The target was a DUF192 domain-containing protein from Acidobacteriota: MKVSVRNQTRNAVLGDAVEVADTSEKRRVGLLKHVRLEPGSGLWITPCESVHTFFMKFPIDLVYIDKKRKVRKVRNAVPAWRLSACLTAHSILELPAGTAKKTGTQAGDELLIETLS

The starting antibody Fv, numbered sequentially along each chain, was: VH: EVQLLESGGGLVQPGGSLRLSCAASGFTFSSYDMSWVRQAPGKGLEWVSSILDKLLDTYYADSVKGRFTISRDNSKNTLYLQMNSLRAEDTAVYYCARADLDGLDGGNAGLVWGQGTTVTVSS VL: QAVLTQPASLSASPGASASLTCTLRSGIDVGGYIIYWYQQKPGSPPQYLLRYFVVPTKQQGSGVPSRFSGSKDASANAGILLISGLQSEDEADYYCMIIHDKQYVFGGGTKLTVL

All structures and binding effects described here were computed, so they are plausible estimates rather than measurements.

The first mutant, heavy-chain D102E+G107P, was compared with the starting design as the reference. In CDR-H3, D102 formed salt bridges with target K73 and R75 and hydrogen bonds with target S84 and the A85 backbone, while G107 had no steady contact. The mutant was expected to be a much weaker binder. It could not be placed reliably on the target. The longer glutamate may have misaligned the polar network, or proline may have distorted the loop.

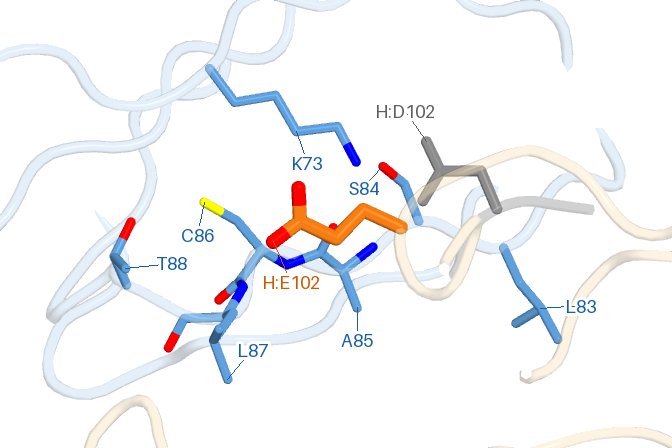
Heavy-chain D102E laid onto the reference pose near target K73, S84 and A85, with the old side chain gray, the new one orange and target residues blue. These views use one predicted model apiece and draw its polar contacts as dashes; the description keeps to bonds found in a majority of the models.

Heavy-chain L55V + light-chain I34T altered a CDR-H2 leucine lying against target G108 and a CDR-L1 isoleucine contacting target S50 and L83. A much weaker binder was expected. No dependable arrangement of the complex emerged, but both replacements removed nonpolar surface, which may have loosened the fit.

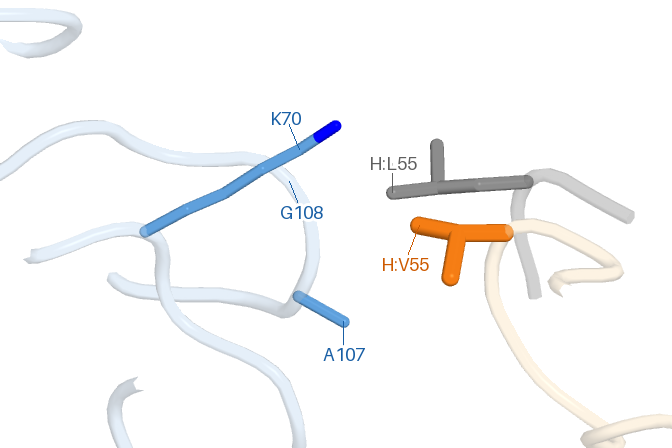
Heavy-chain L55V beside target K70, A107 and G108.

Light-chain G32F replaced a CDR-L1 glycine that only grazed target S50. This mutant was expected to be a much stronger binder and became the reference. The new ring rested against target S24, R27 and R28, a helical patch. Arginine offers an aliphatic stem and a flat guanidinium group, both good partners for an aromatic ring, so the added packing probably explained the gain.

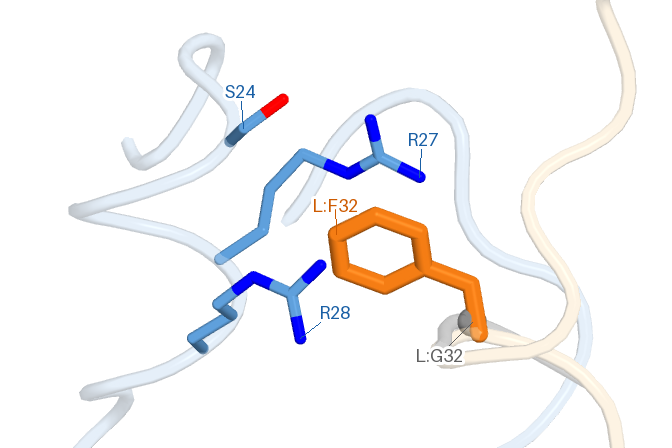
Light-chain G32F with target S24, R27 and R28.

Heavy-chain D102N+L104Q changed the CDR-H3 aspartate that bridged target K73 and R75, along with a nearby leucine that leaned on target R75. The pair was expected to make a much weaker binder. The contacts could not be modelled with confidence. Asparagine has nearly the shape of aspartate without its charge, so loss of the salt bridges was a likely cause, although the glutamine may have contributed.

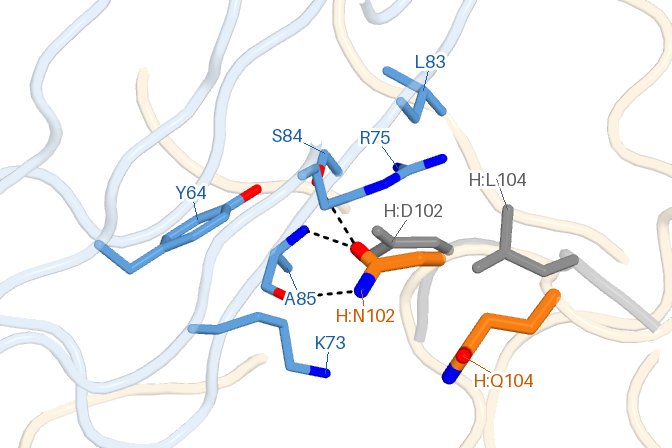
Heavy-chain D102N+L104Q near target K73, R75, S84 and A85.

Heavy-chain L52E+L104D put acids in place of two leucines, the first in CDR-H2 and just reaching target R72 and T88, the second against target R75. Expected to be a stronger binder, this mutant became the reference. Heavy-chain E52 formed a salt bridge with target R72 and both packed against and hydrogen-bonded to target T88, while heavy-chain D104 paired with target R75. Heavy-chain L101 also gained contact with target C86, although heavy-chain D102 lost its bond to the target A85 backbone. Acids apparently suited this basic surface, but the share due to each replacement was unresolved.

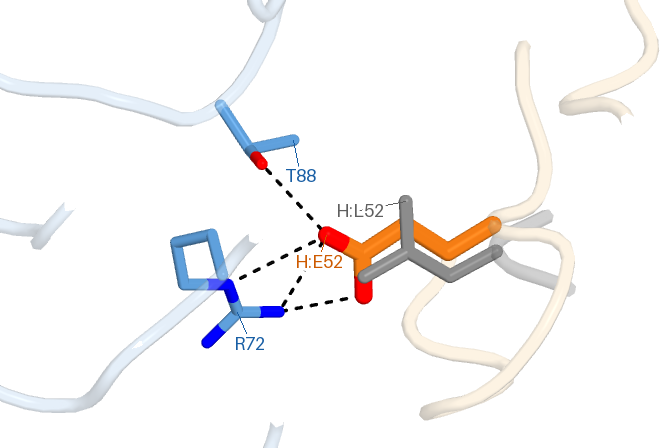
Heavy-chain L52E with target R72 and T88.

Heavy-chain L55D+L101W replaced leucines that covered target A107 and G108 from CDR-H2 and target A85 and C86 from CDR-H3. The result was expected to be a much weaker binder. The aspartate merely brushed target K70, the tryptophan kept only target A85, and heavy-chain E52 no longer packed against target T88. An extra acid near a lysine seemingly could not make up for the lost packing.

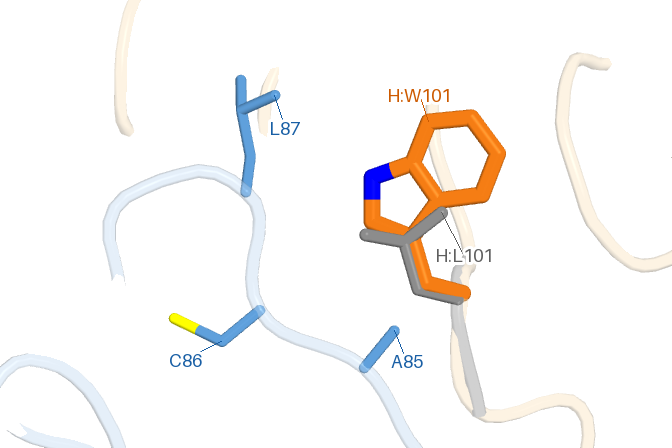
Heavy-chain L101W beside target A85, C86 and L87.

Heavy-chain S31G + light-chain V54P involved a CDR-H1 serine with no persistent contact and a CDR-L2 valine seated against target H52 and F54. This mutant was expected to be a weaker binder. The glycine likewise made no steady contact, and the proline retained target H52 but lost F54. That missing aromatic contact was the simplest explanation, although either replacement could have altered its loop.

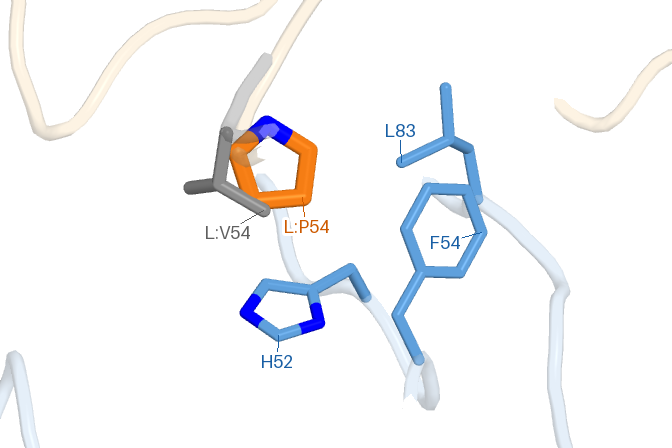
Light-chain V54P with target H52, F54 and L83.

In heavy-chain L101Y + light-chain V55S, the original leucine touched target A85 and C86, and the CDR-L2 valine touched target F54 and F55. The expectation was a much weaker binder. The tyrosine contacted target A85 and L87 but not C86, and the serine scarcely reached target F55. Heavy-chain D102 regained its bond to the target A85 backbone. A bulky ring at one site, a polar group beside two phenylalanines at the other, or both may have spoiled the packing.

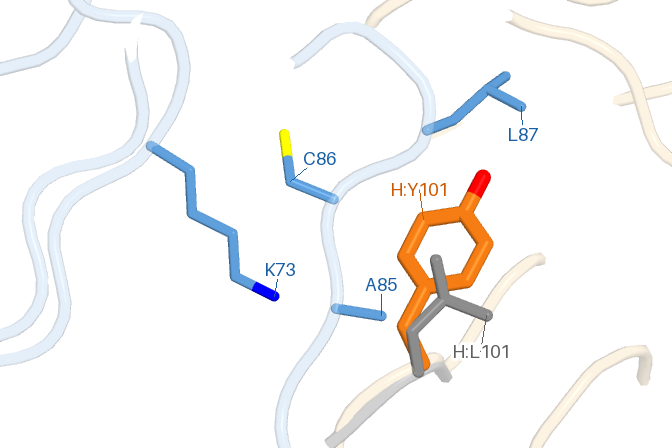
Heavy-chain L101Y near target K73, A85, C86 and L87.

Light-chain Y104P removed a CDR-L3 ring that lay against target L87. It was expected to yield a weaker binder. Proline made only marginal contact there, and heavy-chain L101 lost target C86, though heavy-chain D102 recovered its bond to the target A85 backbone. Proline was probably too short to cover the target leucine.

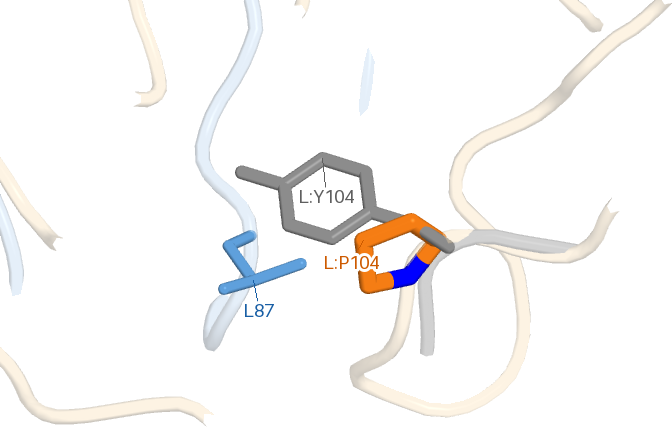
Light-chain Y104P beside target L87.

Light-chain Y104W exchanged the same tyrosine, next to target L87, for a larger aromatic residue. This too was expected to be a weaker binder. Tryptophan hardly touched target L87, and heavy-chain D102 lost its packing against target S84, while heavy-chain L55 gained contact with target R72. Together, the two mutants suggested that the site depended on the particular fit of tyrosine more than on bulk.

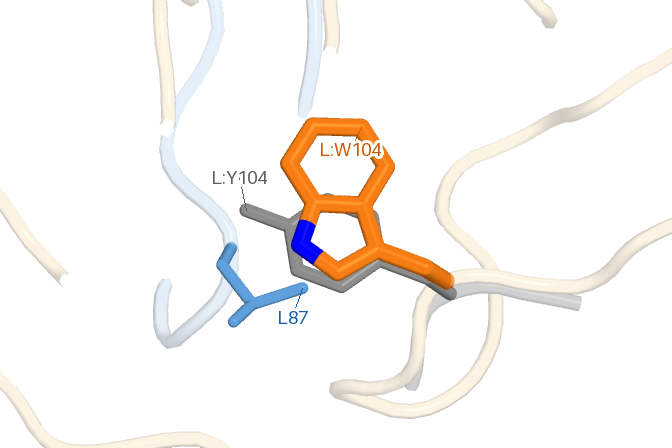
Light-chain Y104W beside target L87.

Light-chain R51F+Q103Y changed a framework arginine resting on target L83 and a CDR-L3 glutamine at the fringe of target L87. The mutant was expected to be a much weaker binder. Its position on the target was too uncertain for contacts to explain the result. A rigid ring may have fitted poorly where the flexible arginine had been, but the tyrosine could also have been responsible.

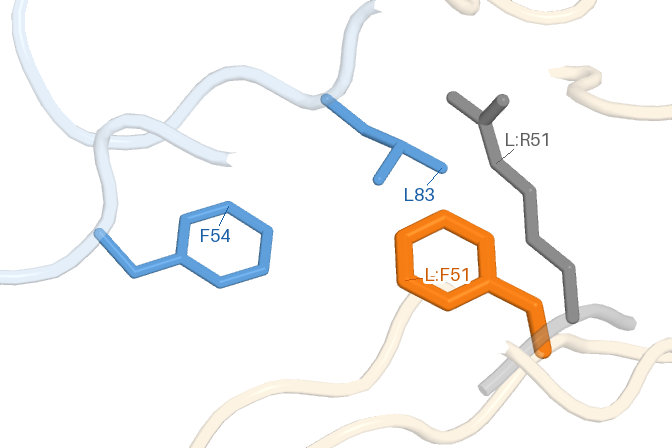
Light-chain R51F with target F54 and L83.

Heavy-chain D57S+L101I replaced a CDR-H2 aspartate salt-bridged to target R72 and the leucine over target A85 and C86. A weaker binder was expected. Serine kept only a hydrogen bond to target R72, and isoleucine touched target A85 alone. New contacts appeared between heavy-chain L55 and target R72, heavy-chain D102 and the target A85 backbone, and the light-chain D101 backbone and target E49. These apparently did not offset the lost charge pair and reduced packing.

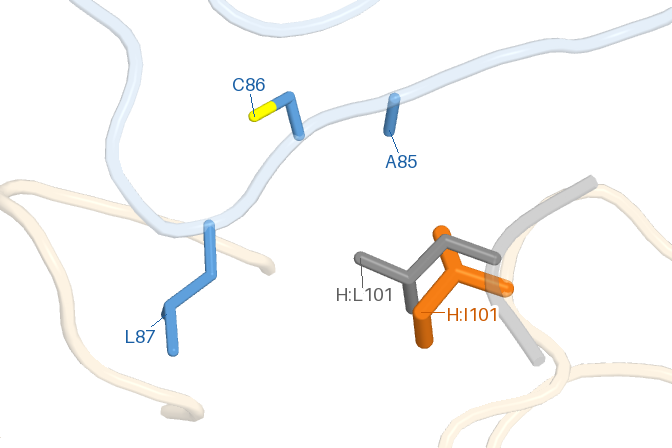
Heavy-chain L101I near target A85, C86 and L87.

Light-chain T57A+I99W altered a CDR-L2 threonine against target F54 and a CDR-L3 isoleucine against target L87. This combination was expected to be a much weaker binder. Both new residues kept those contacts, and the tryptophan added a hydrogen bond to the target L87 backbone. On the heavy-chain side, Y59 lost its hydrogen bond to target R72 and L101 lost target C86, whereas L55 and D102 gained contacts with target R72 and A85, respectively. The indole may have displaced its neighbours, but the contacts did not account for so large a decline.

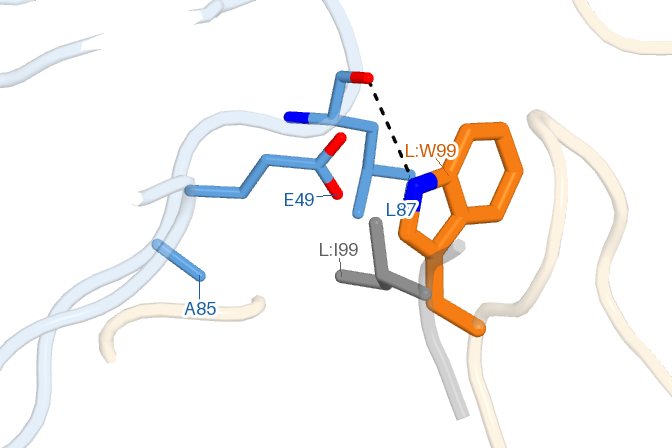
Light-chain I99W with target E49, A85 and L87.

Heavy-chain E52K+D57W replaced both acids paired with target R72, of which the glutamate also engaged target T88. The mutant was expected to be a much weaker binder. No reliable binding geometry was obtained. Removing both negative charges and setting a lysine opposite the arginine probably turned attraction into repulsion, and the tryptophan may have added crowding.

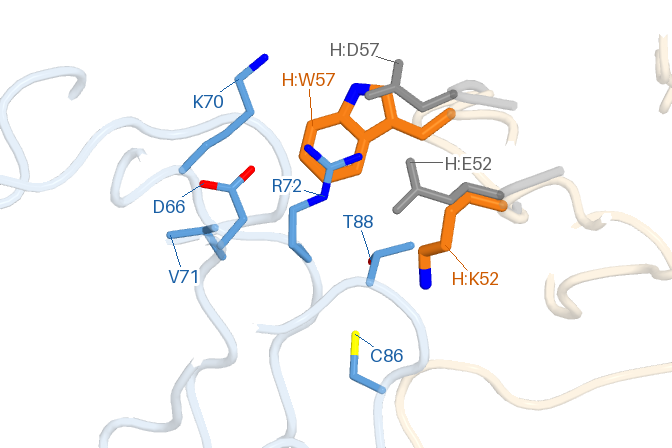
Heavy-chain E52K+D57W laid onto the reference pose near target K70, R72 and T88.

Light-chain Y33K+V55A changed a CDR-L1 tyrosine that skimmed target E49 and the valine against target F54 and F55. This mutant was expected to be a stronger binder and was carried forward as the reference. The lysine formed a salt bridge with target E49, and the alanine still touched target F54. Light-chain I99 gained contact with target E49, while packing was lost between heavy-chain D102 and target S84 and between light-chain I34 and target L83. The new charge pair plausibly outweighed these losses, although neither replacement was examined alone.

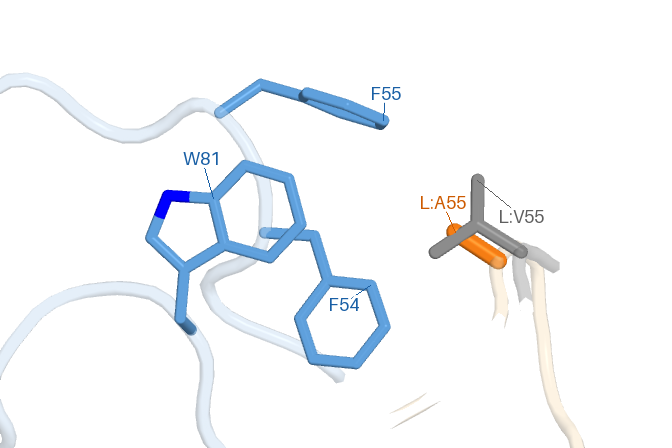
Light-chain V55A beside target F54, F55 and W81.

Light-chain K102A shortened a CDR-L3 lysine that lay along target T88. It was expected to be about as strong a binder as the reference, which was retained. Alanine made only glancing contact with target L87 and T88, while light-chain T57 and Q59 picked up contacts with target F54 and L83, respectively. The lysine presumably contributed little, or its loss was offset elsewhere.

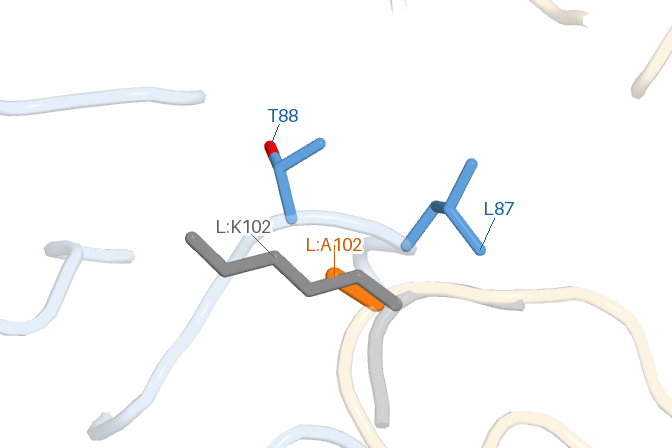
Light-chain K102A with target L87 and T88.

The best design overall carried heavy-chain L52E+L104D and light-chain G32F+Y33K+V55A, and was expected to be a much stronger binder than the starting Fv. Its sequence was: VH: EVQLLESGGGLVQPGGSLRLSCAASGFTFSSYDMSWVRQAPGKGLEWVSSIEDKLLDTYYADSVKGRFTISRDNSKNTLYLQMNSLRAEDTAVYYCARADLDGDDGGNAGLVWGQGTTVTVSS VL: QAVLTQPASLSASPGASASLTCTLRSGIDVGFKIIYWYQQKPGSPPQYLLRYFVAPTKQQGSGVPSRFSGSKDASANAGILLISGLQSEDEADYYCMIIHDKQYVFGGGTKLTVL

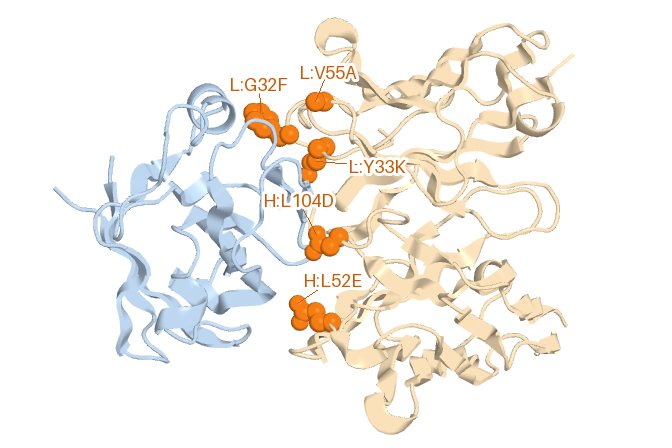
The final complex, with the target pale blue, the binder pale orange and side chains that differ from the start shown as orange spheres.

In this confidently modelled interface, the predictions favored heavy-chain acids opposite the target's basic residues: E52 and D57 at target R72, D102 at target K73 and R75, and D104 at target R75 and R82. Around them, they favored heavy-chain leucines at positions 55 and 101, over target A107 and G108 and target A85 and C86, with heavy-chain Y59 reaching target R72 and T88. On the light-chain side, the clearest preference was for phenylalanine at position 32 against target S24, R27 and R28, the only gain traced to a single replacement. It was flanked by salt bridges from light-chain D29 to target R28 and from light-chain K33 to target E49. Light-chain I34, R51, F53, V54 and A55 supplied packing across target S50 to H52, F54 and L83, while light-chain I99 and Y104 covered target L87.

The predictions disfavored proline or tryptophan at light-chain position 104. With less certainty, since these replacements came in pairs, they also argued against lengthening or neutralizing heavy-chain D102, removing the acids around target R72, exchanging heavy-chain L55 or L101, and placing aromatic rings at light-chain positions 51 or 99. The same caution applied to proline at light-chain position 54 and to small polar residues at light-chain positions 34 and 55. Overall, they favored adding complementary charge or packing where contact had been marginal, while largely preserving the shapes of side chains that already fitted.